Q: The starting design is a 65-residue minibinder: MPLTPIQQMEDFGREHIAPSGGKSPLRAFNSLLSKYHATPPGDRERRQSLLEDLQLFKADFRAYF

Its target is the IroE protein from Betaproteobacteria: MAFGLSAVSAAAGWQVLTPQAGQQIDLQSRSNGVSYRIMVSRPDTPAPAEGYPVLYVLDGNAAFPVAAFIARGIARRSSETGLVPPLVVAVAYPQQDDFNYDGRARDYTPSAPGQPLAAAYGGAERFFQFLQTELKPLIRSRFPVDARRQGIFGHSFGGLFVSYVCLKYPQAFSTCLASSPSLWWENQMVLDQLPTAVPADGLPAFQLTVGALEDELPAGKLSAERRAALLSRPMIAPARKLAQALQALPGQAGRVRFQVLEGENHGFAWLPALARGMEFFVQQP

Here is the predicted structure of the unmutated complex.
């Protein structure tokens, strides 16, 4: 009998990693018809009586494993720090690539008043409706969540979205984490919506970060066309202006953190921003 | 049917740059497109260099997404 010869090679000791604990679901939004992948990481620690704080994380295809890892670290140290680890809810697309550039361009950008609706952009209001009327109720029905501690993180166009909705709808989230927000968008339209007074129901806490290298031009030869386009999209000055305007409002200076991240370019600035942002979020009351 | 690289750049300009309300980026991108189309097809080196500039322009534009 020809037996004992395993078809399993020595390389069969190499196996695909078992996925980390967590849950996902694909949803088609009724607000915009788009299919999203929602990824959830629940803390191993018991929920407080009021429920977990919830962090919504945009660009979830890339950001979920990082946010989940940081949340587990917060959980491991919660007995020493007294900080409650968050439920992480990543808003992703049903794809393998780390970024859906077309999807995020549509979902994370607002339309300026009087601008025609462009299919590639301007979907922020419908995406916000999805978050508020479809996603948040689903999460609240499935997990023990604290409705008063709801944070959101986004980078680049995602940071633009966070800035936009948190200023326009200041009751939607308690903490807003805008990483390298694309505030150049539509002639800096978000800066036209800065509050001149604290609303009766208050403003969210804000963290704004930008990488120190984000306005530097590429080294080497640079065509006049590329240079003009890059100079039309400042990153640091509009973010500083937003932070300063919020900090100047009565009682808000201690609720707004602004940081220029030394050594960071646009592509990687979201990593330190997310880590600092999650720490900032769980320290909020 | 697959798009050629220059057709992909034209589509990107139409689908992403023009609708973004980008006055300066749109003029700059259209300048590169115009230089490409004004270059004879037989001048392959210049056409390839302009296509590379268009691709870098697209990458710059997306980097701030």
């Amino acid at each position: 009998m020809a037996f004992g010869l395993s078809a399993v090679s020595a390389a069969a000791g190499w196996q695909v990693l078992t996925p980390q604990a967590g849950q996902q679901i694909d949803l088609q939004s009724r607000s915009n018809g788009v299919s999203y992948r929602i990824m959830v990481s629940r803390p191993d620690t018991p929920a407080p009586a009021e429920g977990y704080p919830v962090l919504y994380v945009l660009d979830g295809n890339a950001a979920f494993p990082v946010a989940a890892f940081i949340a587990r670290g917060i959980a491991r140290r919660s007995s020493e720090t007294g900080l409650v680890p968050p439920l992480v809810v990543a808003v992703a697309y049903p794809q393998q690539d780390d970024f859906n550039y077309d999807g995020r361009a549509r979902d994370y950008t607002p339309s300026a008043p009087g601008q025609p609706l462009a299919a590639a952009y301007g979907g922020a209001e419908r995406f916000f409706q999805f978050l508020q009327t479809e996603l948040k109720p689903l999460i609240r029905s499935r997990f023990p969540v604290d409705a008063r501690r709801q944070g959101i993180f986004g980078h680049s166009f995602g940071g633009l979205f966070v800035s936009y909705v948190c200023l326009k709808y200041p009751q939607a989230f308690s903490t807003c984490l805008a990483s390298s927000p694309s505030l150049w968008w539509e002639n800096q339209m978000v800066l036209d919506q800065l509050p001149t007074a604290v609303p009766a129901d208050g403003l969210p806490a804000f963290q704004l970060t930008v990488g120190a290298l984000e306005d530097e031009l590429p080294a080497g030869k640079l065509s006049a066309e590329r240079r003009a386009a890059l100079l039309s999209r400042p990153m640091i000055a509009p973010a500083r202006k937003l932070a300063q305007a919020l900090q100047a409002l009565p009682g808000q200076a201690g609720r707004v953190r602004f940081q220029v991240l030394e050594g960071e370019n646009h592509g990687f600035a979201w990593l330190p921003a997310l880590a600092r942002g999650m720490e900032f979020f769980v320290q909020q009351p | 049917m697959p798009l050629t690289p220059i057709q992909q750049m034209e589509d990107f300009g139409r689908e992403h740059i023009a609708p973004s309300g980008g006055k300066s980026p749109l003029r700059a991108f259209n300048s590169l497109l115009s230089k490409y189309h004004a270059t004879p097809p037989g001048d392959r080196e210049r056409r390839q260099s302009l296509l590379e500039d268009l691709q870098l322009f697209k990458a710059d534009f997306r980097a701030y997404f």

How does the binder sit?

A: All structures and outcomes here are computed predictions, not measurements. The binder's helix 1 lies against target Y121, helix 2 against target E225, and helix 3 along target R226. Its tail reaches target R104, S156 and F157.

Q: What does H16L do in helix 1?

A: H16 hydrogen-bonds to target D102 and rests on target Y121, also bonding to it through the backbone. The predicted effect is strongly negative, and no reliable pose emerges. Leucine may be too nonpolar for a spot beside an aspartate.

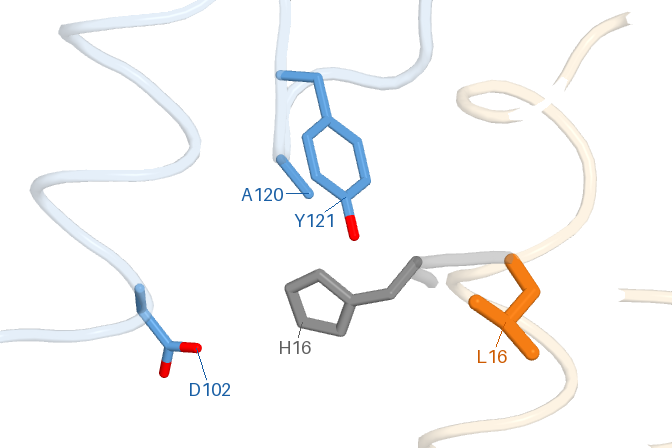
H16L near target D102, A120 and Y121, with the old side chain gray, the new one orange and target residues blue. Here and below, any dashes link polar atoms that lie close in one sampled model; some don't hold up in repeat predictions, and the text doesn't count them.

Q: And S20A, a turn along?

A: S20 touches target Y121 and W185. Predicted binding is about the same, so serine stays. Alanine keeps only the W185 contact, and binder H16 loses its bond to target D102. The serine hydroxyl seems dispensable.

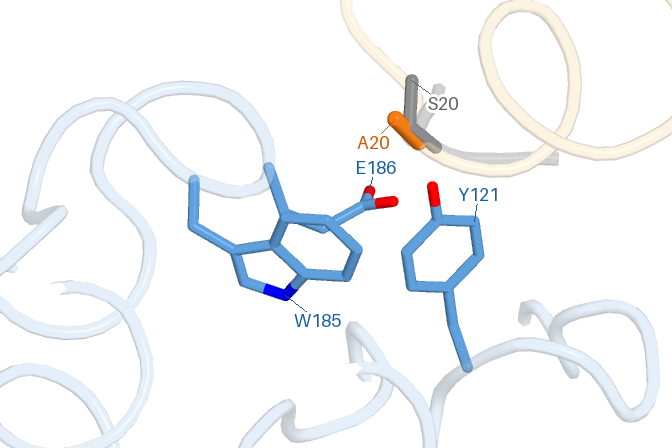
S20A beside target Y121, W185 and E186.

Q: What about H16W with P19H?

A: Both original residues lean on target Y121, with H16 also bonding to target D102. This design is a poorer predicted binder and cannot be placed with confidence. Larger rings may crowd the patch, but neither replacement can be blamed alone.

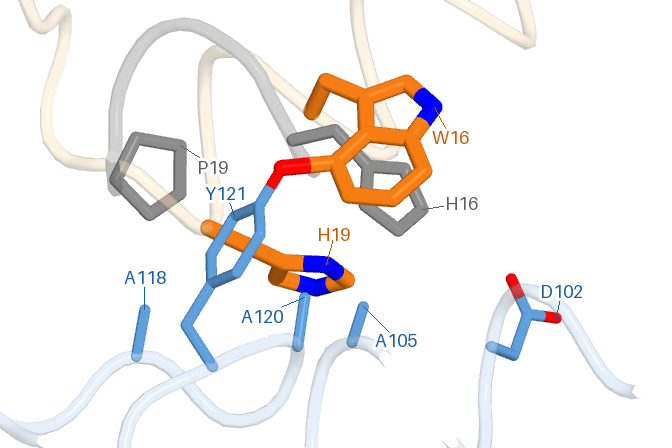
H16W and P19H near target D102, A118 and Y121.

Q: How does L32I fare in helix 2?

A: L32 lies against target E225. The predicted effect is neutral, and leucine stays. Isoleucine makes the same contact, as suits a similar nonpolar side chain. Elsewhere, binder D53 bonds to target S223 and nears the like charge of E225, while binder F65 leaves target Y121.

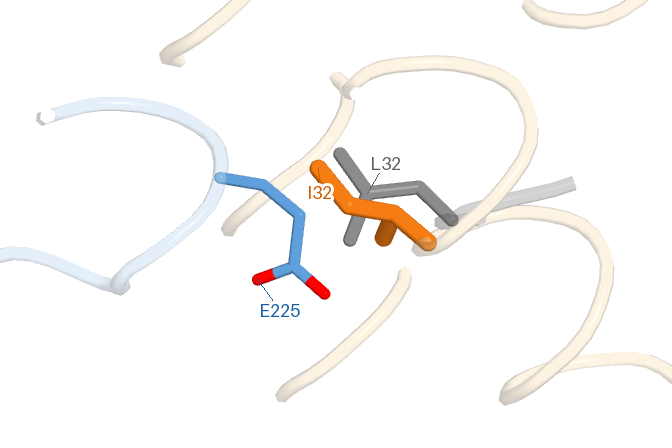
L32I beside target E225.

Q: And P19V?

A: P19, in helix 1, rests on target Y121. The replacement is predicted to diminish binding. The pose is uncertain, but proline's compact ring may fit the tyrosine better than a branched side chain does.

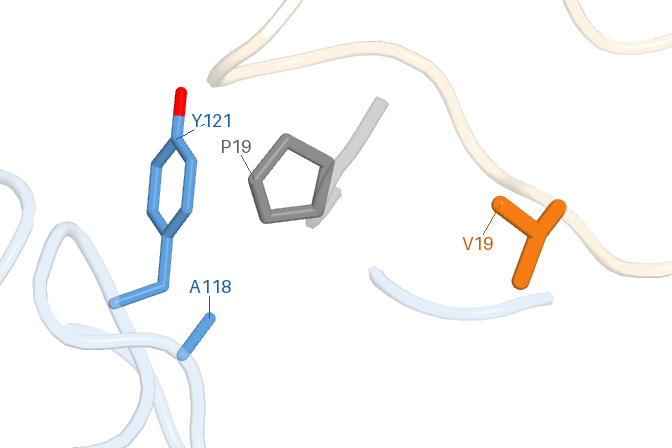
P19V laid onto the earlier pose, near target A118 and Y121.

Q: What happens with D53Y in helix 3?

A: D53 only grazes target R226. The design is a much poorer predicted binder, with no dependable pose. So faint a contact doesn't explain the loss.

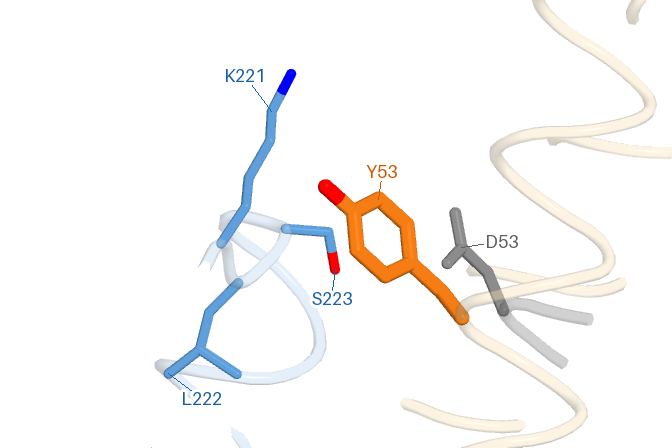
D53Y near target K221, L222 and S223.

Q: What about S31R?

A: S31, in helix 2, touches and hydrogen-bonds to target E225. Predicted binding hardly changes, so the start remains the best design so far. Arginine touches E225 without a hydrogen bond or salt bridge, so its charge seems to add little. Binder H16 also loses its bond to target D102, and binder S20 its contact with target Y121.

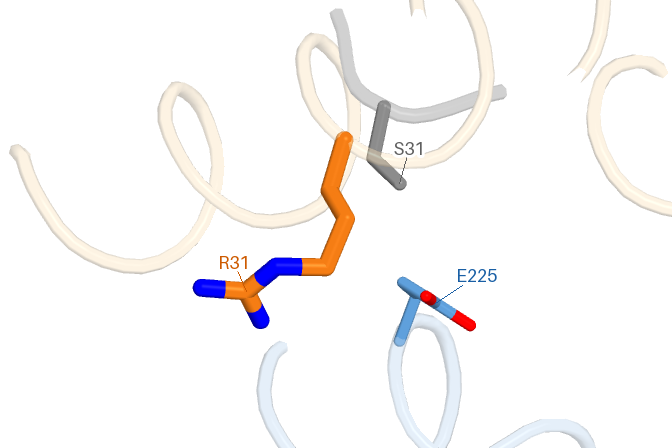
S31R beside target E225.

Q: And S24V?

A: S24, in helix 2, just brushes target A228 and S232. The predicted effect is strongly positive, making this the best design so far. Valine settles against both residues, probably filling space that serine left open. The gain comes despite binder H16 losing its bond to target D102.

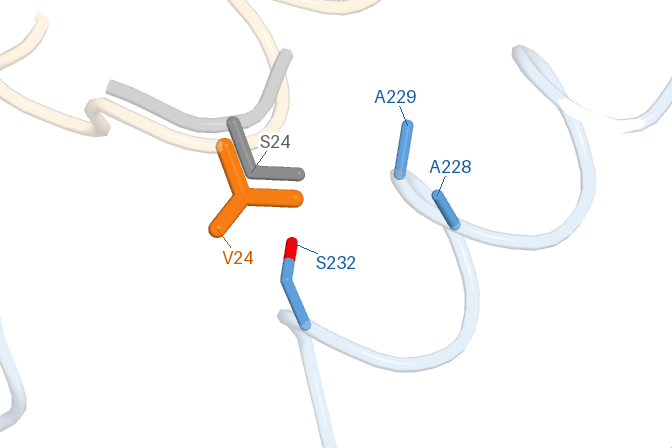
S24V beside target A228, A229 and S232.

Q: With V24 carried forward, what do G21D and S49Y do together?

A: G21, in a loop, skims target E186 and N187, while S49 in helix 3 has no lasting target contact. The pair is predicted to diminish binding. D21 meets target W184 and forms a salt bridge with target R233, Y49 grazes target K221, and binder F57 leaves target E225. Losing glycine's flexibility might outweigh the bridge, but the two effects can't be separated.

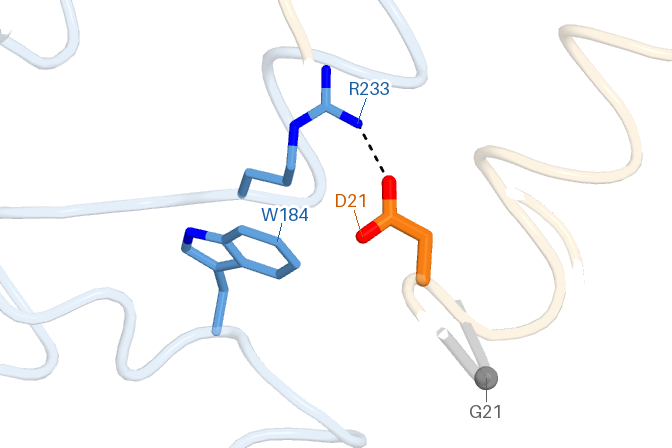
G21D near target W184 and R233, with the old binder laid onto the new pose.

Q: How about L32D with D60S?

A: L32 touches target E225, while D60 in helix 3 forms a salt bridge with target R226 and contacts target L230. The predicted effect is strongly negative, leaving no trustworthy pose. An acid beside E225, the removal of the bridge, or both could be responsible.

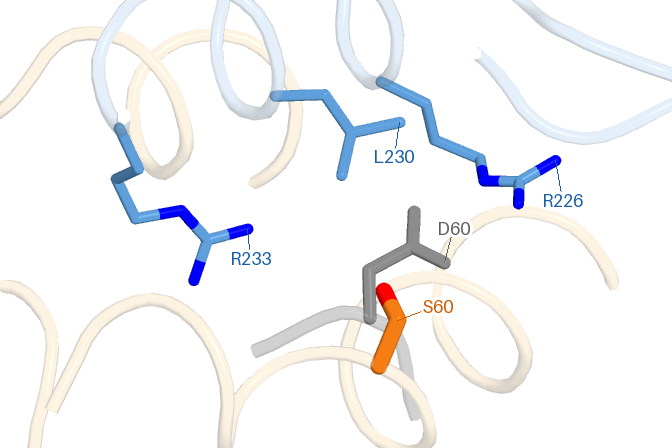
D60S laid onto the earlier pose, near target R226, L230 and R233.

Q: And S49E with F65Q?

A: S49 has no steady target partner. The terminal F65 nestles against target Y101, A105, Y121 and F157, its backbone bonding to target R104, S156 and F157. This is a better predicted binder, and both replacements carry forward. Q65 keeps the backbone bonds and F157 contact, trading the other packing for a hydrogen bond to Y121. E49 still has no steady partner. The new bond may help, though neither replacement is assessed alone.

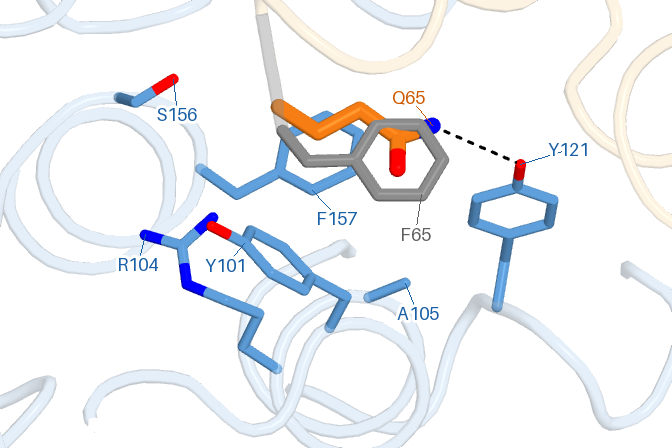
F65Q among target Y101, R104, A105, Y121, S156 and F157.

Q: What does S20E do?

A: S20 still sits against target Y121 and W185. Against the best design so far, the predicted effect is negative. Glutamate loses both contacts and approaches target E186, while binder F61 gains packing and a backbone bond with target R233. Since alanine is tolerated, charge repulsion or extra length is the likely cause.

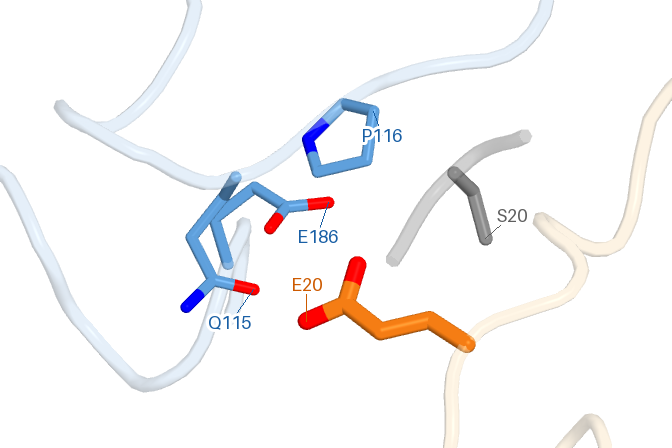
S20E near target Q115, P116 and E186, with the old binder laid onto the new pose.

Q: What about H16R?

A: By now H16 has only its backbone bond to target Y121. The replacement is predicted to boost binding and joins the best design so far. Arginine keeps that bond and lies against target D102, forming a salt bridge. Its long, positive side chain probably suits the acid in a way leucine and tryptophan cannot.

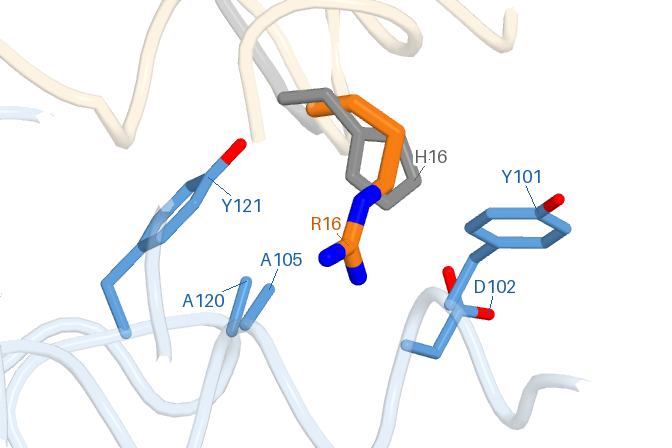
H16R near target Y101, D102 and Y121.

Q: And L32K?

A: L32 rests against target E225. Lysine is predicted to diminish binding sharply. It keeps the contact and even forms a salt bridge with E225, though binder S31 stops packing there. With isoleucine tolerated and both charged designs faring badly, this position seems to need a nonpolar side chain, perhaps to support the binder's fold.

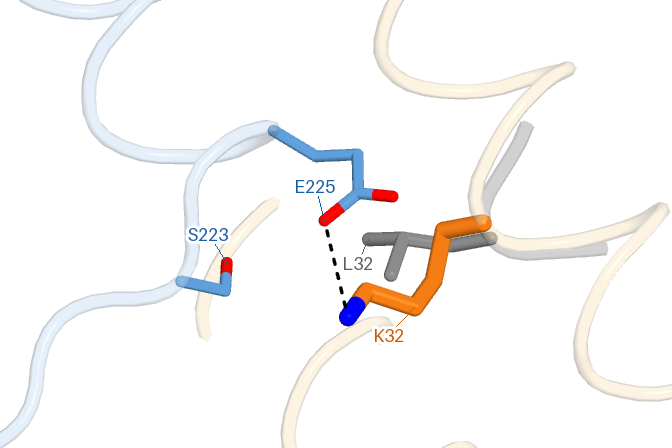
L32K beside target S223 and E225.

Q: How does L56D fare?

A: L56, in helix 3, leans on target R226. Predicted binding is essentially unchanged, so leucine stays. Aspartate retains the contact and adds a salt bridge to R226. The cost of drawing a charge away from water may cancel the benefit.

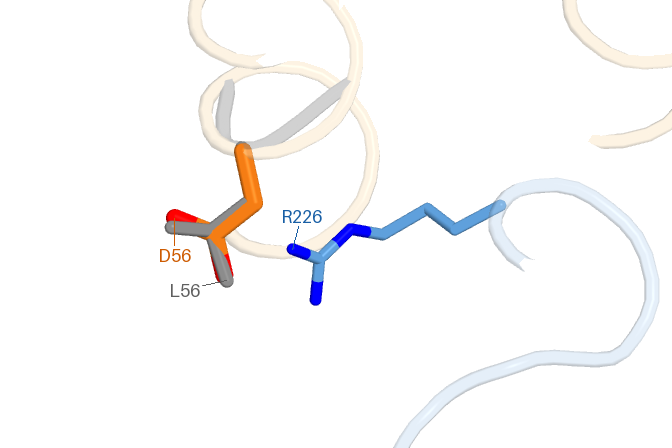
L56D beside target R226.

Q: Which design is best overall?

A: The one carrying H16R, S24V, S49E and F65Q, a far better predicted binder than the start, with a confidently modelled interface: MPLTPIQQMEDFGRERIAPSGGKVPLRAFNSLLSKYHATPPGDRERRQELLEDLQLFKADFRAYQ

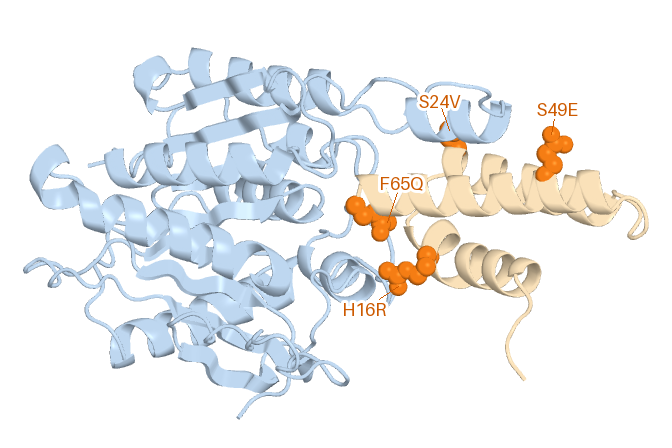
The final complex, with the target pale blue, the binder pale orange and side chains that differ from the start as orange spheres.

Q: What does this target want from a binder?

A: The predictions favor a compact nonpolar side chain such as valine at binder position 24, against target A228 and S232, and arginine at 16, opposite target D102. Near target Y121, they favor proline at 19 and a small residue at 20.

Around target E225 and R226, the modelled interface combines packing from binder L32 and F57 with salt bridges from binder K35 and D60. Aspartate is favored over tyrosine at 53, while 31 and 56 allow some change. Binder residues 63 to 65 hold on through backbone hydrogen bonds, with Y64 against target M235 and H266, and 65 need not be aromatic.

The predictions argue against leucine at 16, a charge at 32, and glutamate at 20 beside target E186. They also give no automatic reward for a salt bridge: new ones appear at 16, 21, 32 and 56, yet only the one at 16 comes with better predicted binding.